Side-chain preferences of an antibody Fv against a ubiquitin-like protein

The starting design is an antibody Fv that sits across strands and loops of its target, a ubiquitin-like domain-containing protein from Cypriniformes. Every structure and binding effect described here is computed, not measured.

Target sequence: MEFQVYLKINKDTIKTITLATSNEAIGKPTVKDLKKKALSHFPGVTDPEQLRLIYNGKDLEGDEKLEHYGIQKLDVIQAIMKMRGGKEIPRTQAMACMFFSM

Starting design: VH: QVQLVQSGAEVKKPGSSVKVSCKASGYTLKDYTISWVRQAPGQGLEWIGGIVTMIDNANYNAKFQGRVTITVDKSTTTAYMELSSLRSEDTAVYFCARSDLERPGYGMDVWGQGTTVTVSS VL: DIQMTQSPSSLSASVGDRVTITCKASQSIFSRLAWYQQKPGKAPKFLIYAASSLESGVPDRFSGSGSGTDFTLTISSLQPEDFATYFCQQNFDWPRTFGQGTKLEIK

The two are predicted to dock like this:
Amino acid sequence: MEFQVYLKINKDTIKTITLATSNEAIGKPTVKDLKKKALSHFPGVTDPEQLRLIYNGKDLEGDEKLEHYGIQKLDVIQAIMKMRGGKEIPRTQAMACMFFSM
Amino acid sequence: QVQLVQSGAEVKKPGSSVKVSCKASGYTLKDYTISWVRQAPGQGLEWIGGIVTMIDNANYNAKFQGRVTITVDKSTTTAYMELSSLRSEDTAVYFCARSDLERPGYGMDVWGQGTTVTVSS
Amino acid sequence: DIQMTQSPSSLSASVGDRVTITCKASQSIFSRLAWYQQKPGKAPKFLIYAASSLESGVPDRFSGSGSGTDFTLTISSLQPEDFATYFCQQNFDWPRTFGQGTKLEIK
Repeated sequence: MEFQVYLKINKDTIKTITLATSNEAIGKPTVKDLKKKALSHFPGVTDPEQLRLIYNGKDLEGDEKLEHYGIQKLDVIQAIMKMRGGKEIPRTQAMACMFFSM
Repeated sequence: QVQLVQSGAEVKKPGSSVKVSCKASGYTLKDYTISWVRQAPGQGLEWIGGIVTMIDNANYNAKFQGRVTITVDKSTTTAYMELSSLRSEDTAVYFCARSDLERPGYGMDVWGQGTTVTVSS
Repeated sequence: DIQMTQSPSSLSASVGDRVTITCKASQSIFSRLAWYQQKPGKAPKFLIYAASSLESGVPDRFSGSGSGTDFTLTISSLQPEDFATYFCQQNFDWPRTFGQGTKLEIK
């Protein structure tokens, strides 16, 4: 049995991420686990904490289990890369991106 | 204005197939799913399946797996539901409806007008 | 599949009455519940999402509450246009499932 979610990596692209392949493992994946699996879709990013995951308008905290947020199979989670290179994204700009994506 | 407009009523014989269309307008199709829901006479609502239009990924209620195909033609912004091997218990009104892809748990906010499919010998 | 059970199956009420319809899920669905109104010969109309959030354009006499397995739809002051069948729907797991409906008749 597979527990999969959709990961939206930009406005035109959704990827399927498998988070569990057995009944025993369902409910155990964390936000950090999802971030690790998502890295292959962001070339040049090696640190999972460079990714923000947004679900139902909320930022997901890395140490939390996905079930804490009520995330279910085939739900859509938005992935945003914080910053590449030397510049940081201002909080105001990040919020604007979130609103636009909604 | 946001609309889903469905094809007209169908009368079918048992064992045949029906293909119902659902033309979408007034919104960005790729940002939504299209679901199909049916309602037999005097009965409740039953989810048949849906399609994530951005990636053409269809998911089906296991009850209908193997008899139903859901597709979308992005060039005409039209979704289709084809149900094969029709039986009398497939007589129902068939609705298409959209759901916001990015708002899990939001629900089906816009519905087509329904298409009556009657299966009789 | 998650079963959704509505109560009552039907009821009669007068204009101005407060009406409560309940919906029970066979397992926790958190707050992933929607309510719809359906009039004869028409498609369902979306009323409430996330158990308690009112869809735009829906009169504020409609309200929803609950989480987990037990949910209610309340109409605070019934109007003549509110006679219809009301359905709850869980959107927590696949397949999506609906309650069997509650027919509200106006005296």

Numbering is sequential along each chain. Antibody residues are marked heavy or light, and all others belong to the target.

In CDR-H2, heavy Val52, Ile55 and Asn57 gather around target Tyr6, while heavy Met54 lies along Asp12, Thr13 and Ile14. Heavy Lys30 forms a salt bridge with Asp12. In CDR-H3, heavy Leu101 covers Ile14 and Val76, heavy Glu102 pairs with Lys8, and heavy Pro104 rests on Tyr55. Light Arg32 reaches Tyr55 and Asp75, and light Phe92, Asp93 and Trp94 follow the target loop from Gln72 to Leu74. Each trial mutates the working design, the best so far, and is compared with it.

The first trial, light Ser53Asn, alters a CDR-L2 residue with no stable target contact. Predicted binding is essentially unchanged. Asparagine also fails to engage the target, which probably explains the indifference, and serine stays.

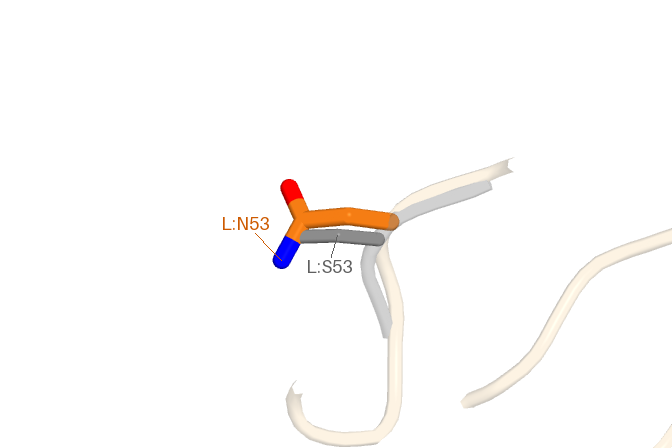
Light Ser53Asn, with no target residue near enough to draw; close-ups show the old side chain in gray, the new in orange and target residues in blue. These views use one predicted model apiece and draw its polar contacts as dashes; only those that persist from model to model count as bonds in the text.

Light Arg32Ser removes the CDR-L1 arginine that hydrogen-bonds to Tyr55 and forms a salt bridge with Asp75. The variant is predicted to bind more weakly. It yields no reliable pose, but a short, neutral serine presumably cannot replace those interactions.

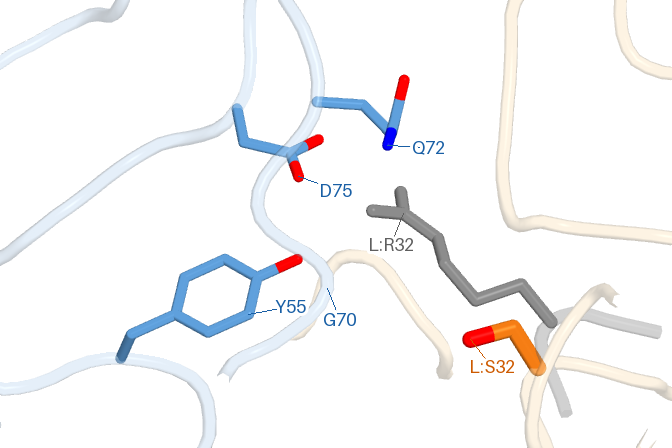
Light Arg32Ser beside target Tyr55, Gly70, Gln72 and Asp75.

Light Arg32Thr exchanges the same partner of Tyr55 and Asp75 for a branched side chain. This is inferior by the score, and the pose is again uncertain. Like serine, threonine likely lacks the necessary reach and charge, so arginine remains.

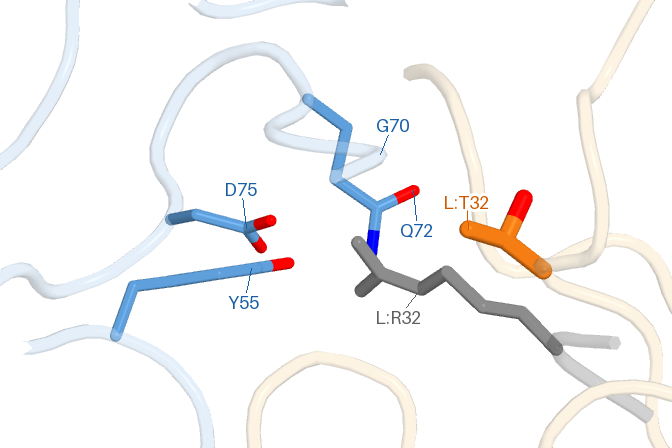
Light Arg32Thr with target Tyr55, Gly70, Gln72 and Asp75.

In CDR-L3, light Phe92Lys replaces a ring lying against Gln72. The mutant is predicted to bind more tightly and becomes the working design. Lysine keeps that contact, while light Arg32 now also touches Gln72 and heavy Pro104 meets Asp75. A flexible chain with a charged tip may suit this polar loop better than a ring.

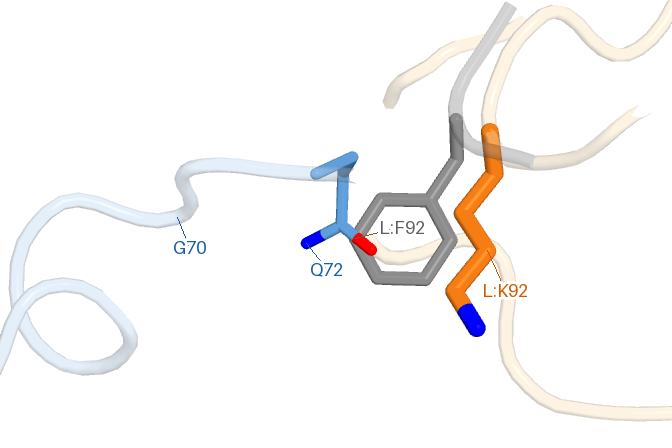
Light Phe92Lys near target Gly70 and Gln72.

Heavy Gly105Thr adds a side chain in CDR-H3, where glycine makes no persistent contact. The result is far superior by the score and is carried forward. Threonine hydrogen-bonds to Asn56; elsewhere, heavy Asp31 gains a salt bridge with Lys8 and heavy Glu102 loses a hydrogen bond to Gln78. The bond to Asn56 is a plausible source of the gain, perhaps helped by a less flexible loop.

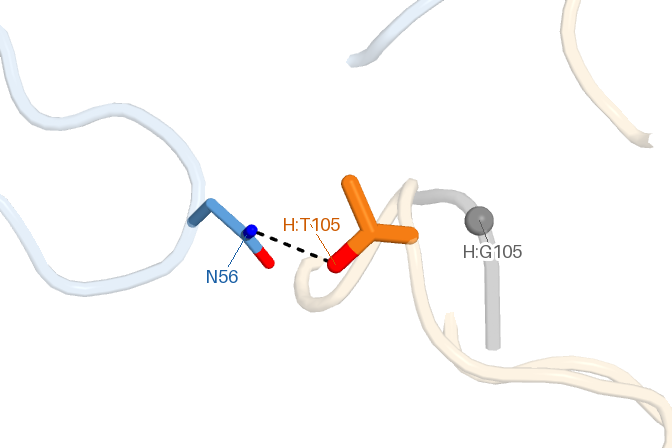
Heavy Gly105Thr beside target Asn56.

Heavy Leu29Phe enlarges a CDR-H1 residue that has no steady hold on the target. Tighter binding is predicted, and the mutation joins the working design. Phenylalanine makes no steady contact either. Heavy Leu101 recovers its starting contact with Ile14, which had lapsed, and the bridge from heavy Asp31 to Lys8 disappears. These shifts do not clearly explain the gain, which may arise from packing within the antibody.

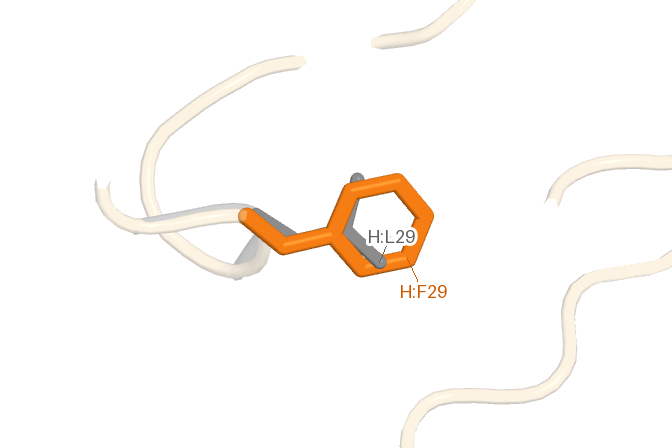
Heavy Leu29Phe, with the old binder laid onto the new pose and no target residue near enough to draw.

Light Trp94Tyr changes a ring that leans on Leu74 and hydrogen-bonds to the Lys73 backbone. The two designs are about level by the score, so tryptophan stays. Tyrosine keeps the Leu74 contact without the hydrogen bond, suggesting that packing is the more important role.

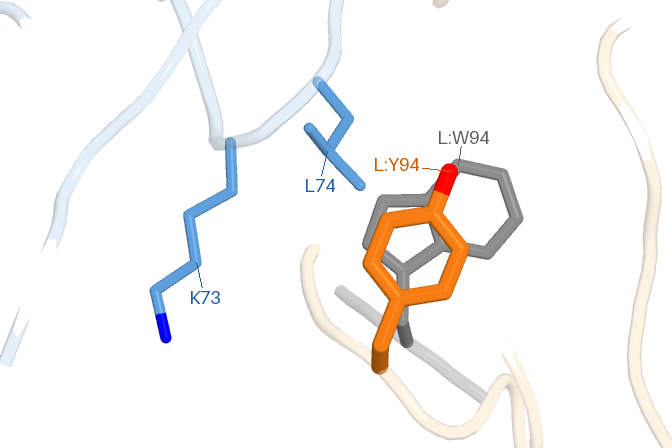
Light Trp94Tyr with target Lys73 and Leu74.

Heavy Val52Leu lengthens a side chain resting on Tyr6. Predicted binding hardly moves, and valine is retained. Leucine touches Ile14 as well as Tyr6, but heavy Met54, Ile55 and Leu101 already cover Ile14, so the addition may be redundant.

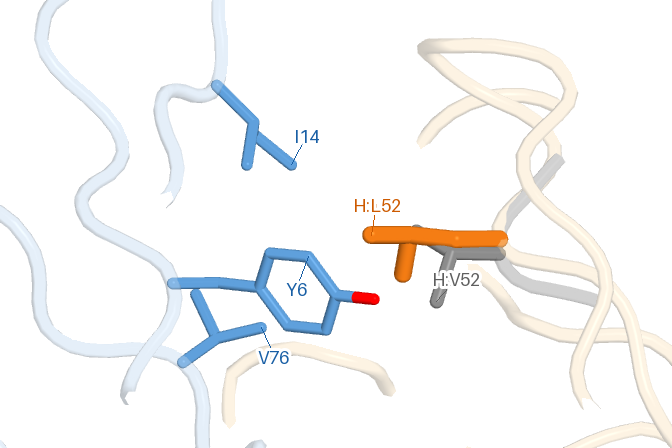
Heavy Val52Leu among target Tyr6, Ile14 and Val76.

Heavy Thr105Pro replaces the threonine that both touches and hydrogen-bonds to Asn56. This variant is predicted to bind far more weakly. Proline still meets Asn56 but loses the hydrogen bond, and heavy Leu101 parts from Ile14. The missing hydroxyl is a likely cause, and proline's constrained backbone may also distort the loop.

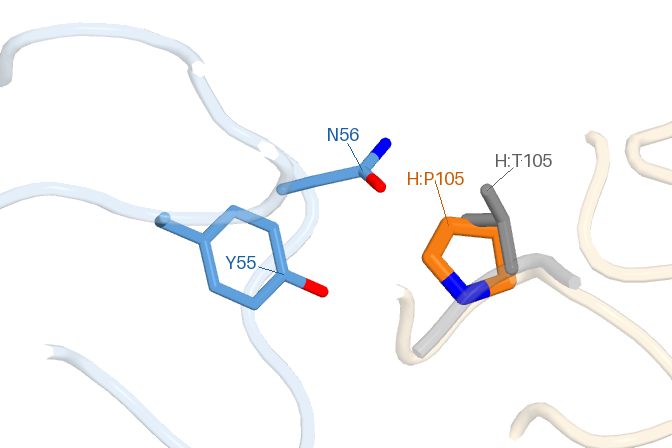
Heavy Thr105Pro near target Tyr55 and Asn56.

Heavy Met54Tyr puts a ring where methionine fits against Lys8 and the stretch from Lys11 to Ile14. By the score it is far inferior. Tyrosine gains a hydrogen bond to the Thr13 backbone but loses Lys8 and Lys11, while heavy Leu101 loses Ile14. Flexible methionine probably follows this surface in a way that a rigid ring cannot.

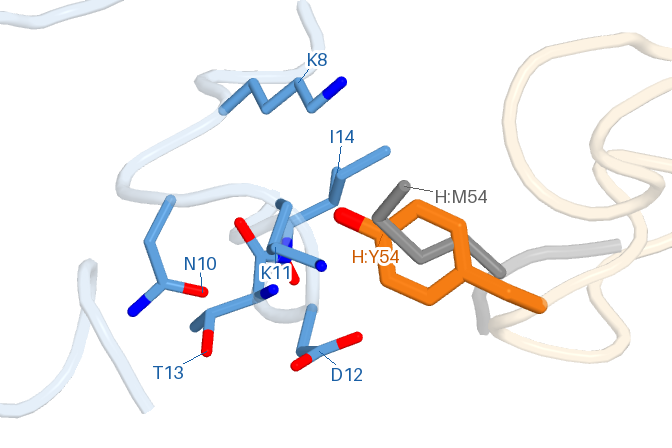
Heavy Met54Tyr with target Lys8 and Asn10 through Ile14.

Light Arg32Asn substitutes an amide for the arginine that engages Tyr55, Asp75 and now Gln72. Much weaker binding is predicted, with no dependable pose to inspect. Together with serine and threonine, asparagine suggests that polarity alone is no substitute for a long, positively charged side chain.

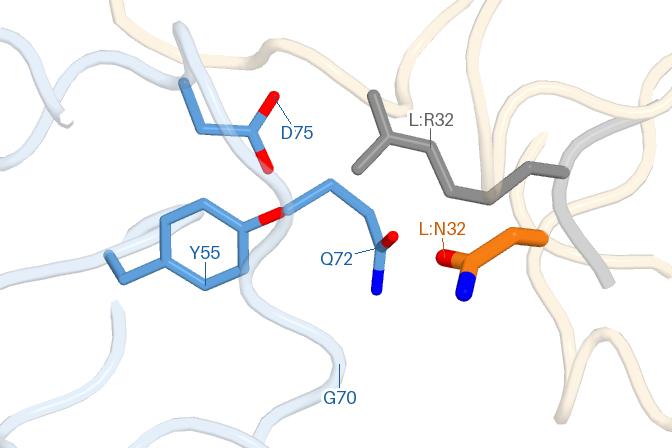
Light Arg32Asn near target Tyr55, Gly70, Gln72 and Asp75.

Light Lys92Tyr places an aromatic residue where lysine touches Gln72. The variant is inferior by the score, and lysine is kept. Tyrosine still meets Gln72, and light Arg32 gains a hydrogen bond to the Gly70 backbone, but light Phe30 loses contact with Gln72 and heavy Met54 with Lys11. Both rings tried here trail lysine, possibly because they alter how the surrounding residues settle.

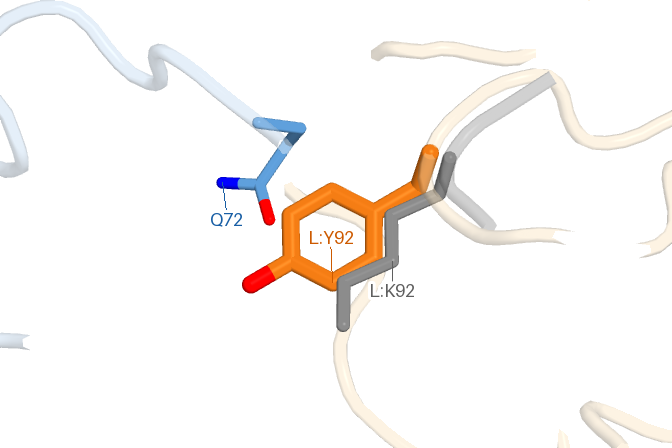
Light Lys92Tyr beside target Gln72.

Heavy Asn57Val removes the amide that hydrogen-bonds to Tyr6. There is no appreciable change in predicted binding, and asparagine stays. Valine only grazes Tyr6, so the hydrogen bond seems to contribute little, perhaps because water can serve as well.

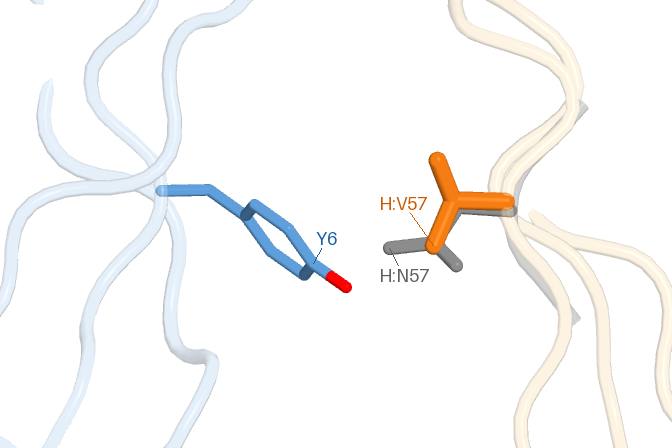
Heavy Asn57Val beside target Tyr6.

Light Trp94Ala reduces the ring that meets Leu74 and the Lys73 backbone to a methyl group. The mutant is predicted to bind far more weakly. Alanine makes no lasting target contact. Since tyrosine is tolerated, the penalty most likely comes from lost packing against Leu74.

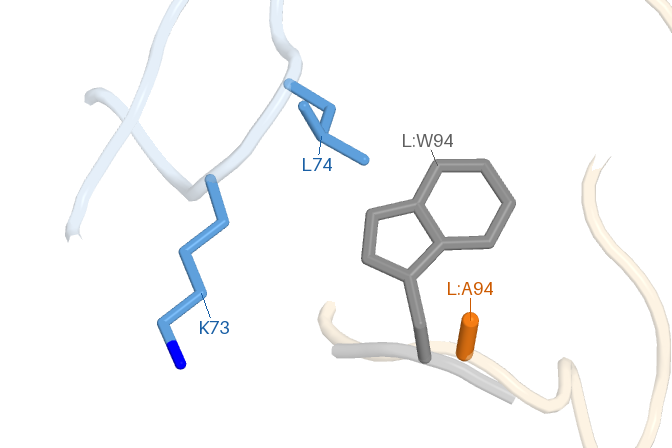
Light Trp94Ala with target Lys73 and Leu74.

Heavy Thr105Arg swaps the small hydrogen-bonding partner of Asn56 for a long, charged residue. It is far inferior to the working design by the score. The pose is too uncertain to assign contacts, though arginine may be too large to take threonine's place against Asn56.

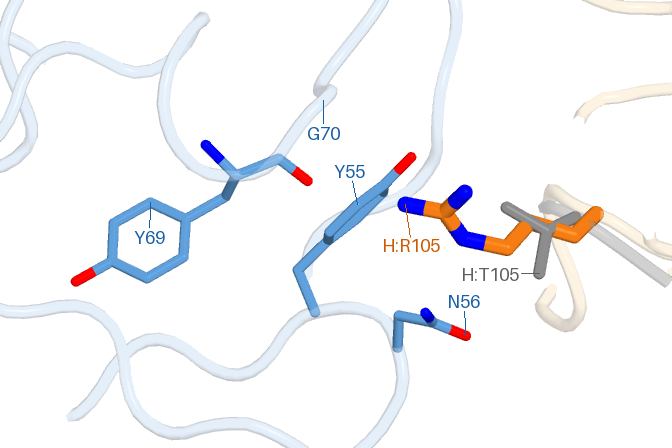
Heavy Thr105Arg among target Tyr55, Asn56, Tyr69 and Gly70.

Heavy Pro104Ser replaces the ring nestled against Tyr55, Asn56 and Asp75. Binding is predicted to be weaker, and proline remains. Serine still touches Tyr55 and Asp75, bonds through its backbone to Asn56 and hydrogen-bonds to the Val76 backbone. Heavy Glu102 gains packing against Lys8, while heavy Met54 loses Lys11. The new bonds apparently do not repay the loss of proline's shape and rigidity.

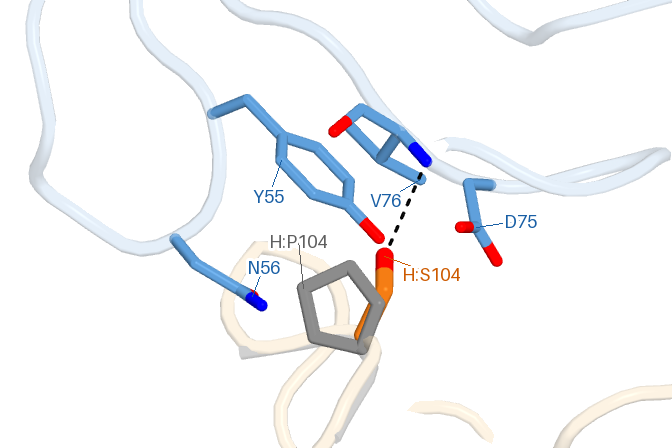
Heavy Pro104Ser with target Tyr55, Asn56, Asp75 and Val76.

The best design overall is light Phe92Lys + heavy Gly105Thr + heavy Leu29Phe. It is predicted to bind far more tightly than the start, and its interface is modelled with confidence.

Final design: VH: QVQLVQSGAEVKKPGSSVKVSCKASGYTFKDYTISWVRQAPGQGLEWIGGIVTMIDNANYNAKFQGRVTITVDKSTTTAYMELSSLRSEDTAVYFCARSDLERPTYGMDVWGQGTTVTVSS VL: DIQMTQSPSSLSASVGDRVTITCKASQSIFSRLAWYQQKPGKAPKFLIYAASSLESGVPDRFSGSGSGTDFTLTISSLQPEDFATYFCQQNKDWPRTFGQGTKLEIK

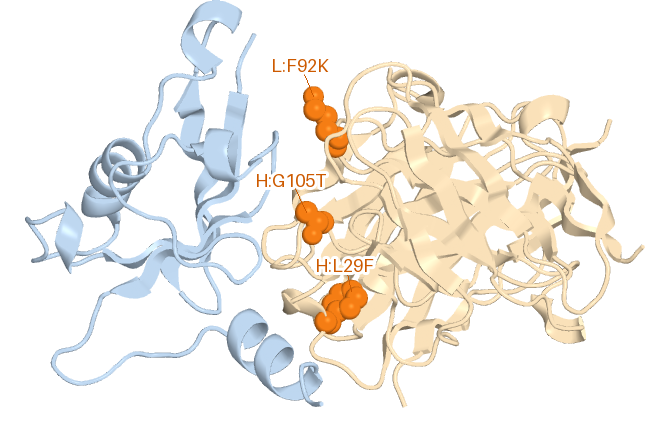
The final complex, with the target pale blue, the binder pale orange and side chains that differ from the start as orange spheres.

Against this target, the predictions favor a long, positive arginine at light 32 for Tyr55 and Asp75, and a small hydrogen-bonding threonine at heavy 105 for Asn56, next to a rigid proline at heavy 104. They also favor flexible methionine at heavy 54 along Lys8 and Lys11 to Ile14, and an aromatic ring at light 94 over Leu74. Lysine is preferred at light 92 beside Gln72, and phenylalanine at heavy 29, apparently for indirect reasons. Light 53, heavy 52 and heavy 57 tolerate the substitutions tried.

The predictions disfavor short neutral residues at light 32, aromatic rings at light 92, alanine at light 94, tyrosine at heavy 54, serine at heavy 104, and glycine, proline or arginine at heavy 105. An added hydrogen bond appears worthwhile only when the existing fit is preserved.